User: The target is a Myb-like domain-containing protein from Enterobacter sp. CGMCC 5087: MAGKIGCCSQTVSLWTEAEKDILRATYETGIDTKLICAMLPDRAPQSVTVMARNMGLSRPESIWRQDEIDVLNTYYPAEGKKIAARLPGRGPEAVKLKANELGIKFQGDDLYRVWSEEEWTLLAQNHLLPFARLRELFPQRSRASVSMARRRFRRNMYASHRK

The starting design is an 83-residue minibinder: MSKEELLARANAVYDDFVEKHGLPEKSAAVFKKYAKLFVEEDPEFLEELIDEYEKEPDPEAYELFIFDFGTGMLELERKRAAQ

Predicted starting complex, target first:
């Protein structure tokens, strides 16, 4: 019973070659990691990730092909994470994270600075409409963009010396 | 079914994984290693997995094959260690 002495590390039993072979076979396939963890019932999910990293394995979603990067450079500035529809196998959050990593900015991040003078004029003329109707005037703008623009317009209207 | 025929079917499934699902070559090497072991130790299990994948070889069938195969790899290891 006195077996192995725990020397302050977490109680990590050594990974068997079969367990490592499961990671070699499955980690880079892109299957749901919950399924990988279910194959390894004696291992916590964090332990699975750490061991895969120590073995030099990468999830396929962490490696981006050049054609995917070209799509980011071309379309992400205008469309943001919606470009996931152009990228089979990439979700909107993966697109956003990769764009941030590469320094590719979504133009919507500067909502009030990228709205044209014509757009601000149209907003000023119509800011009292019900929000659904106001959105119809800006079909190329997200709900959040229109909401934030109207809020900023109204704050500035009241903040400028009245009247 | 002969062992040679079953292994050939397994290798065809592996080729399909590479072609359709982007299976990496180093993952495929592990698949081939264990397919040889399953042919000897549990051919009915391997045949069942192949049969299910071939019914509709889509991404969900690919994921399920990998899950069942990986579970079987651990079971095979336990069985061999108990001998």
């Amino acid at each position: 019973m006195a077996g192995k002495i725990g020397c302050c590390s977490q109680t990590v039993s050594l990974w068997t070659e079969a367990e490592k072979d499961i990671l070699r076979a499955t980690y880079e396939t892109g299957i749901d990691t919950k399924l990988i963890c279910a194959m390894l019932p004696d291992r916590a999910p964090q332990s699975v990730t750490v061991m895969a990293r120590n073995m030099g394995l990468s999830r396929p979603e962490s490696i981006w092909r050049q054609d995917e990067i070209d799509v980011l450079n071309t379309y992400y500035p205008a469309e943001g994470k919606k470009i996931a529809a152009r990228l089979p196998g990439r979700g909107p959050e993966a697109v956003k994270l990769k764009a941030n990593e590469l320094g590719i900015k979504f133009q919507g991040d500067d909502l009030y600075r990228v709205w044209s003078e014509e757009e601000w004029t149209l907003l000023a003329q119509n800011h009292l409409l019900p929000f659904a109707r106001l959105r119809e005037l800006f079909p190329q703008r997200s709900r959040a963009s229109v909401s934030m623009a109207r809020r900023r317009f109204r704050r500035n209207m009241y903040a400028s010396h009245r009247k | 079914m002969s062992k040679e025929e079953l292994l050939a079917r397994a290798n065809a499934v592996y080729d399909d994984f590479v072609e359709k699902h982007g299976l990496p070559e180093k993952s495929a090497a592990v698949f081939k290693k264990y397919a040889k072991l399953f042919v000897e130790e549990d051919p009915e299990f391997l045949e069942e997995l192949i049969d299910e994948y071939e019914k509709e070889p889509d991404p969900e069938a690919y994921e399920l094959f990998i899950f069942d195969f990986g579970t079987g790899m651990l079971e095979l290891e336990r069985k061999r260690a108990a001998q």

Where do they meet?

Advisor: Binder helices 2 and 4 cover the target helix around A18 to T26, the following loop, and a nonpolar patch at target L35, A38 and M39. All structures and binding outcomes here come from computation, not experiment.

User: Call the best design so far the parent sequence. What does the binder substitution F31Y do?

Advisor: Computed binding goes down. F31, in helix 2, has no steady target contact, and the variant cannot be placed reliably, so the cost of the added hydroxyl is unexplained.

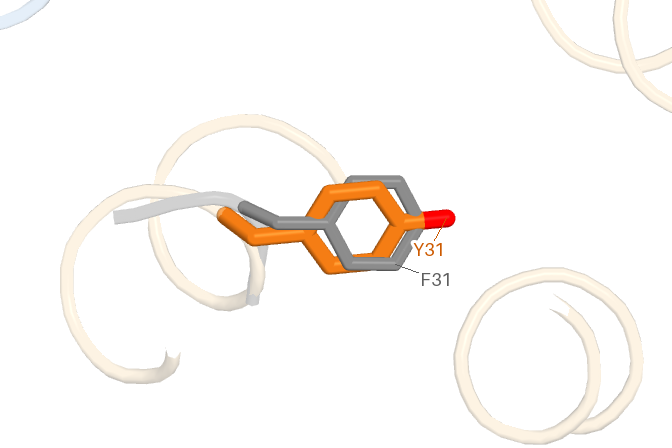
F31Y, with the old side chain gray and the new orange; target residues, blue in other close-ups, are too distant to appear. These views use one predicted model apiece and draw its polar contacts as dashes; the description keeps to bonds found in a majority of the models.

User: What about V30Y/I66D?

Advisor: It is a predicted loss. V30 rests against target D21, R24 and A25, and I66 against target T26, T29 and I31. The variant's placement is uncertain, but tyrosine may crowd the first spot, or aspartate may bury a charge at the second.

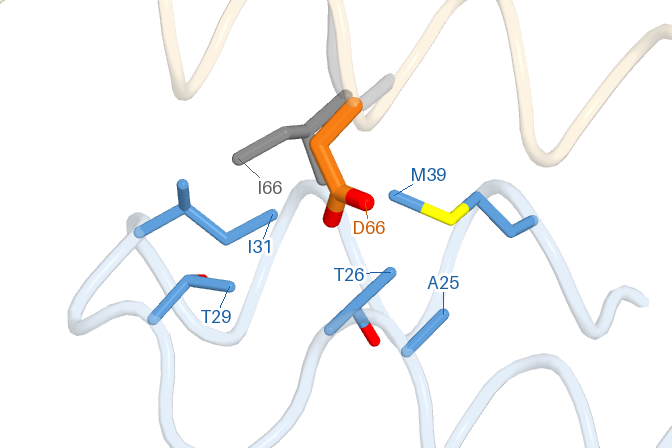
I66D with target T26, T29 and I31.

User: And K26Q/V30A?

Advisor: This variant is inferior by the score, with no dependable binding geometry. Glutamine cannot keep K26's salt bridge to target E28, and alanine offers the target helix less surface than valine. Either could matter.

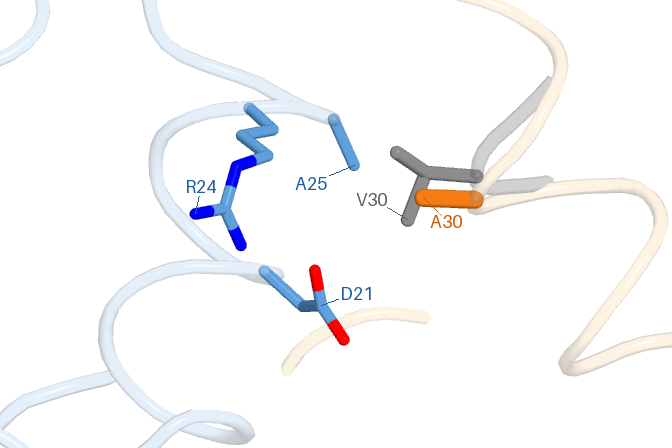
V30A with target D21, R24 and A25.

User: How does Y34F fare?

Advisor: Computed binding drops. Y34, in helix 2, lies against target D21 and hydrogen-bonds to it. Phenylalanine lacks only the hydroxyl yet yields no convincing complex, suggesting that this bond matters.

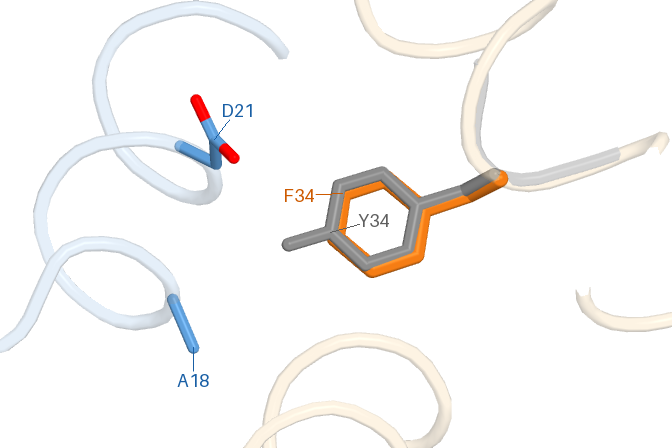
Y34F with target A18 and D21.

User: What happens with K26L/I66V/L74F?

Advisor: A predicted loss leaves the starting design as the parent sequence. The substitutions remove the charge facing target E28, shorten a side chain touching target I31, and enlarge one that grazes target I22 and M39. Without a reliable structure, the cause stays open.

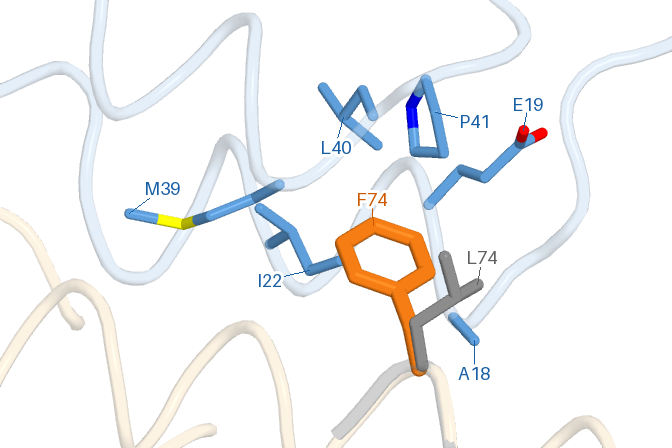
L74F with target E19, I22, M39 and P41.

User: And E41D/P59E?

Advisor: Computed binding goes up, and this becomes the parent sequence. Position 41 has no steady contact before or after. P59, in helix 4, also has none, but E59 forms a salt bridge with target K81, despite the like charge of target E93 nearby. Binder E77 gains hydrogen bonds to target T16 and the A18 backbone, while binder P24, E63 and I66 lose some packing. The new polar contacts may explain the gain, though neither substitution is tested alone.

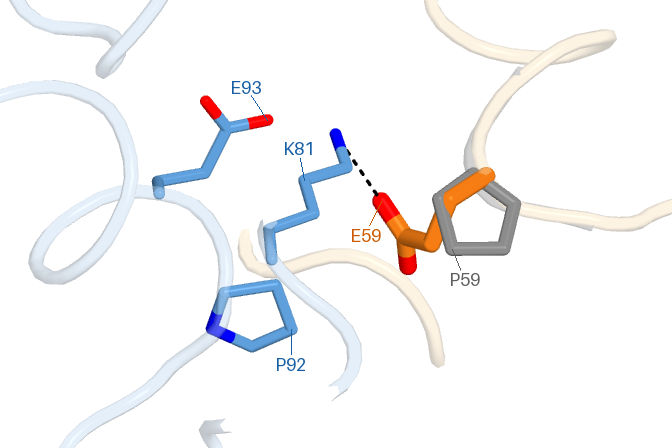
P59E with target K81, P92 and E93.

User: What does E77L do?

Advisor: It brings a large predicted loss and leaves the docking uncertain. Leucine's side chain cannot hydrogen-bond to target T16 or the A18 backbone. Exposed backbone NH groups at the start of a helix suit a carboxylate, so E77 probably anchors binder helix 4 there.

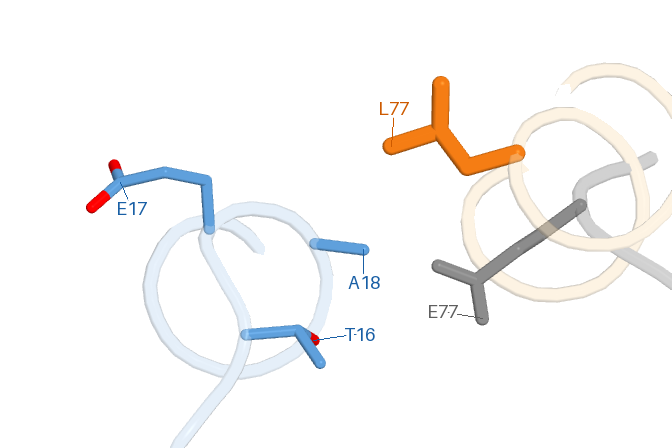
E77L with target T16, E17 and A18.

User: How about S27V/E60A?

Advisor: By the score it is inferior, and no clear arrangement emerges. S27 hydrogen-bonds to the target backbone at R24 and A25, and E60 to target S142. Neither new side chain can make such bonds, which may explain the result.

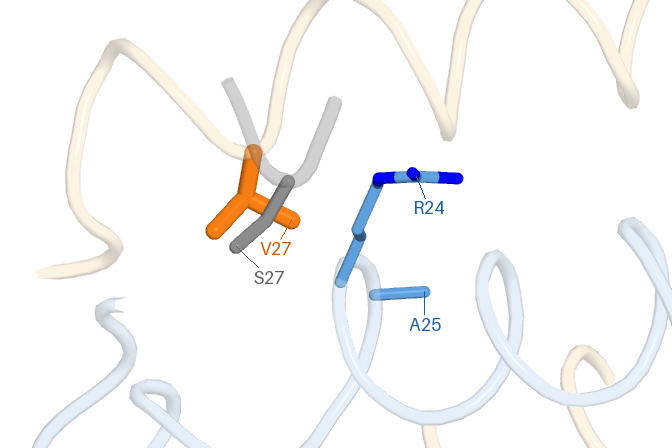
S27V with target R24 and A25.

User: And Y34K/Y53F/E60L?

Advisor: Computed binding falls sharply. The variant gives up Y34's ring and hydroxyl at target D21 and E60's bond to target S142; Y53 only brushes target R143. Lysine could in principle pair with target D21, but no trustworthy model supports that.

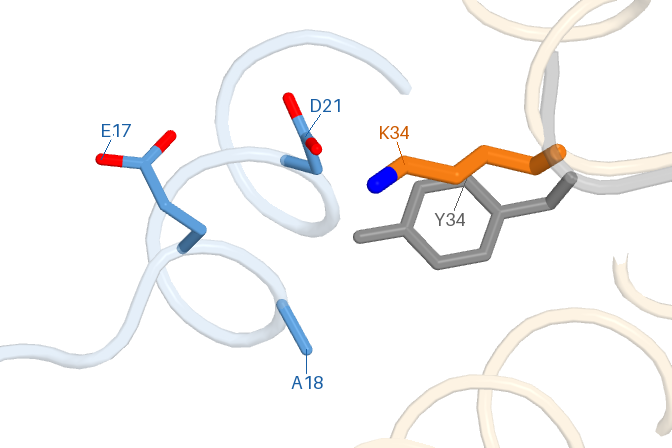
Y34K with target E17, A18 and D21.

User: What comes of F45Y/E52D?

Advisor: These helix 3 substitutions give a large predicted loss. F45 has no lasting target contact, while E52 lies against target R143 and bonds to it through the binder backbone. Aspartate retains that backbone, and the variant's placement is unresolved, so the contacts explain little.

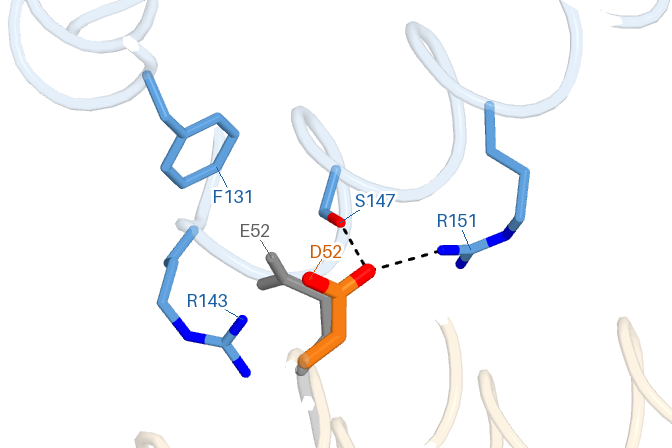
E52D with target F131, R143, S147 and R151.

User: What about D68N?

Advisor: It is far superior by the score and joins the parent sequence. Neither residue at this helix 4 position touches the target steadily. The binder shifts, and its S27 and V30 lose contact with target R24. Removing a charge may favor the shifted arrangement, but the contacts do not account for the gain.

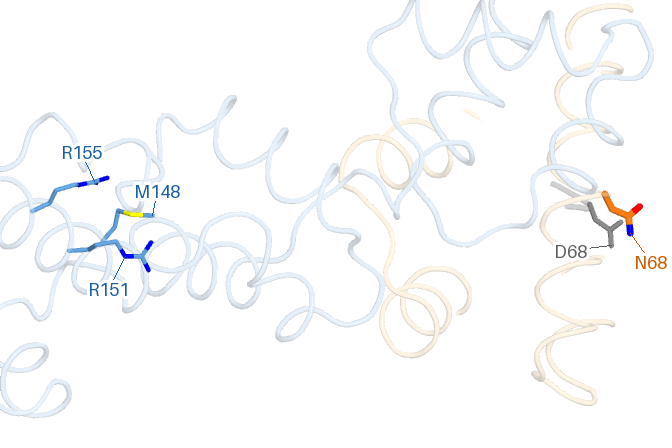
D68N with target M148, R151 and R155.

User: And Y62L/E63K/E77F?

Advisor: Computed binding goes far down. Position 62 loses target I31, and position 63 trades target L35 for I31. F77 still touches target A18 but loses glutamate's hydrogen bonds to target T16 and the E17 and A18 backbone. Contacts elsewhere come and go. The result echoes E77L, although all three substitutions may contribute.

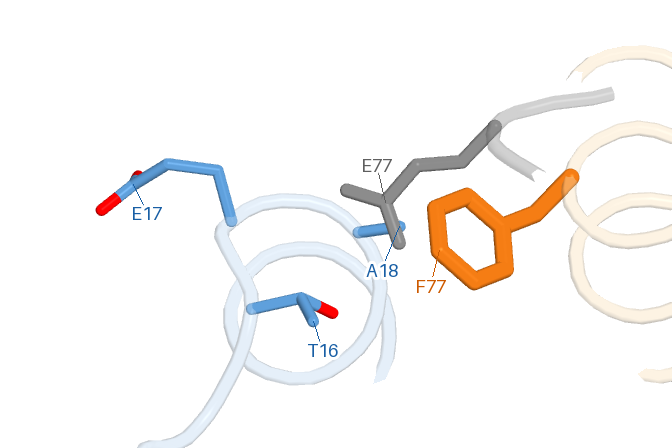
E77F with target T16, E17 and A18.

User: How does K26R/K33L/M73Q do?

Advisor: The predicted loss is large, with no settled complex. K26 now only grazes target E28, so likelier causes are removing K33's salt bridge to target D21 and putting a polar amide where M73 lies against target D21 and I22.

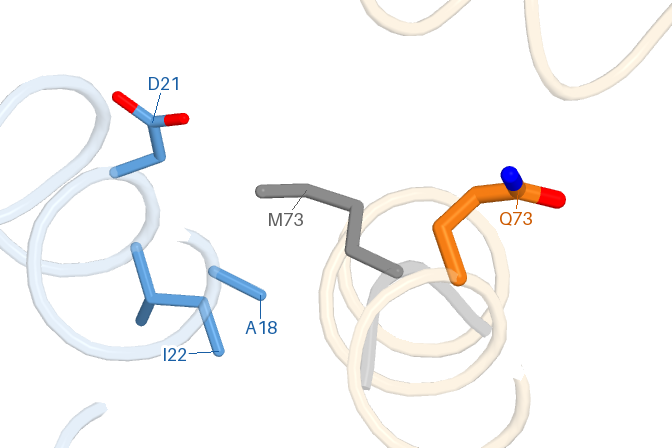
M73Q with target A18, D21 and I22.

User: And K33Y/E63M/M73R?

Advisor: This variant is far inferior by the score and cannot be positioned with confidence. It alters E63, which touches target L35, and again removes the lysine paired with target D21. Arginine at 73 might supply that charge, but probably suits nonpolar target I22 poorly.

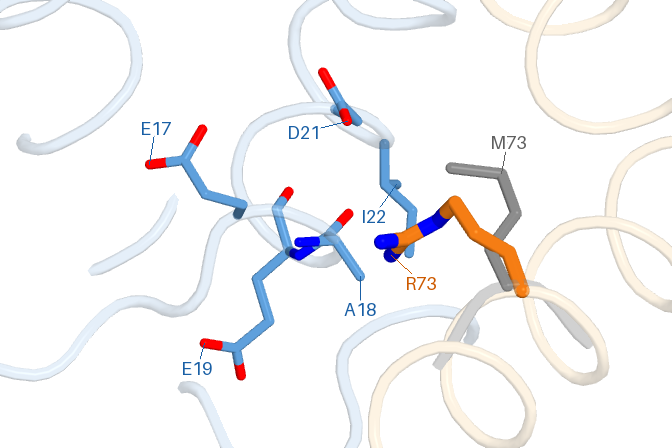
M73R with target A18, D21 and I22.

User: What does L23M/F31Y/K32R do?

Advisor: It gives a predicted gain and becomes the parent sequence. In the binder loop, M23 settles against target T29, which leucine only skims. Y31, unlike F31, touches target A25 and hydrogen-bonds to its backbone. Position 32 still has no steady contact. Binder S27 moves its backbone partner from target A25 to R24, and V30 regains target R24. F31Y alone is a predicted loss in the starting design, so its value seems to depend on the accompanying or earlier substitutions.

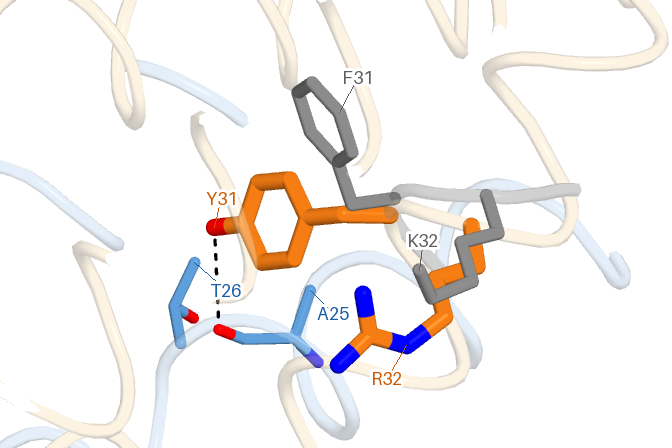
F31Y and K32R with target A25 and T26.

User: How about Y31D/Y62L/I66L?

Advisor: Computed binding drops steeply, and the fit is undetermined. Aspartate cannot replace Y31's ring or its hydrogen-bond donor at target A25. Y62 has only a glancing contact with target T29, while leucine at 66 changes the shape presented to target I31. Their effects cannot be separated.

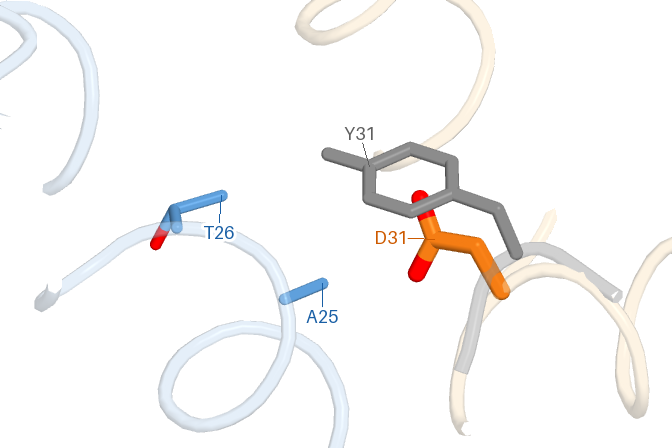
Y31D with target A25 and T26.

User: And Y31I/G70R?

Advisor: The result is a large predicted loss, without a credible docking. Isoleucine cannot keep Y31's bond to target A25. G70, in helix 4, sits just within reach of target I22 and M39, where a long, charged arginine probably lacks room.

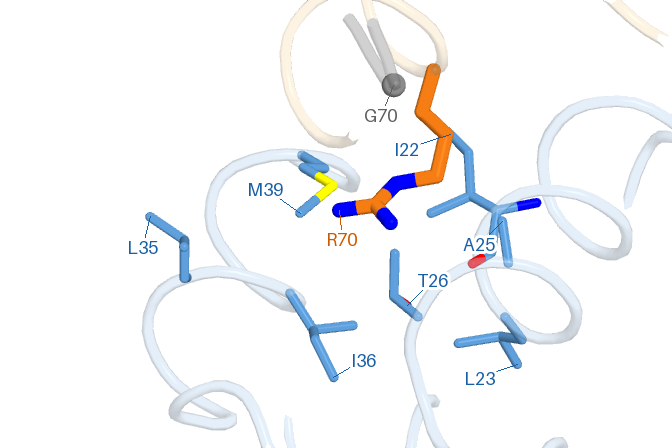
G70R with target I22, T26, L35 and M39.

User: Which design is best overall, and what does this target want from a binder?

Advisor: The best carries L23M/F31Y/K32R/E41D/P59E/D68N. It has a confidently predicted interface and is far superior to the start by the score.

Its sequence is: MSKEELLARANAVYDDFVEKHGMPEKSAAVYRKYAKLFVEDDPEFLEELIDEYEKEPDEEAYELFIFNFGTGMLELERKRAAQ

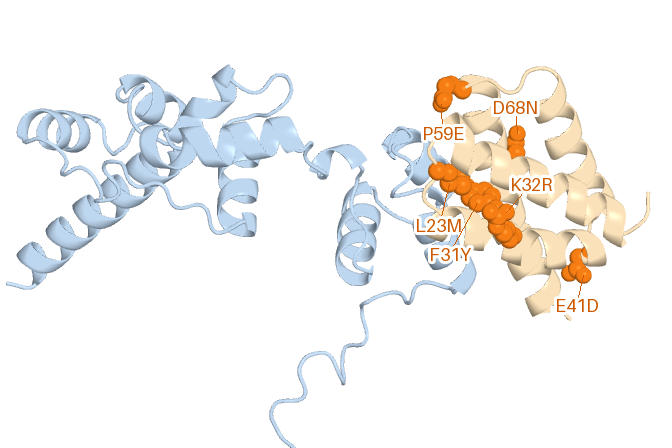
The final complex, with the target pale blue, the binder pale orange, and side chains that differ from the start as orange spheres.

The predictions favor polar anchors around a nonpolar center. The best-supported anchors, each tested by a single substitution, are glutamate at 77 for target T16 and A18, and tyrosine at 34 for target D21. Lysine at 33 also pairs with target D21, while serine at 27 and, in this background, tyrosine at 31 bond to the target backbone.

For packing, the favored design uses M23 and P24 at the target loop, V30 at target A25, I66 at target I31, and M73 and L74 at target I22. F67 covers target L35, A38 and M39, though it is never varied. The predictions also strongly prefer asparagine to aspartate at 68, despite its lack of steady contact.

They disfavor replacing the polar anchors with nonpolar side chains. On the weaker evidence of combined substitutions, they also disfavor resizing V30, putting polar or charged groups at 66 or 73, and crowding G70.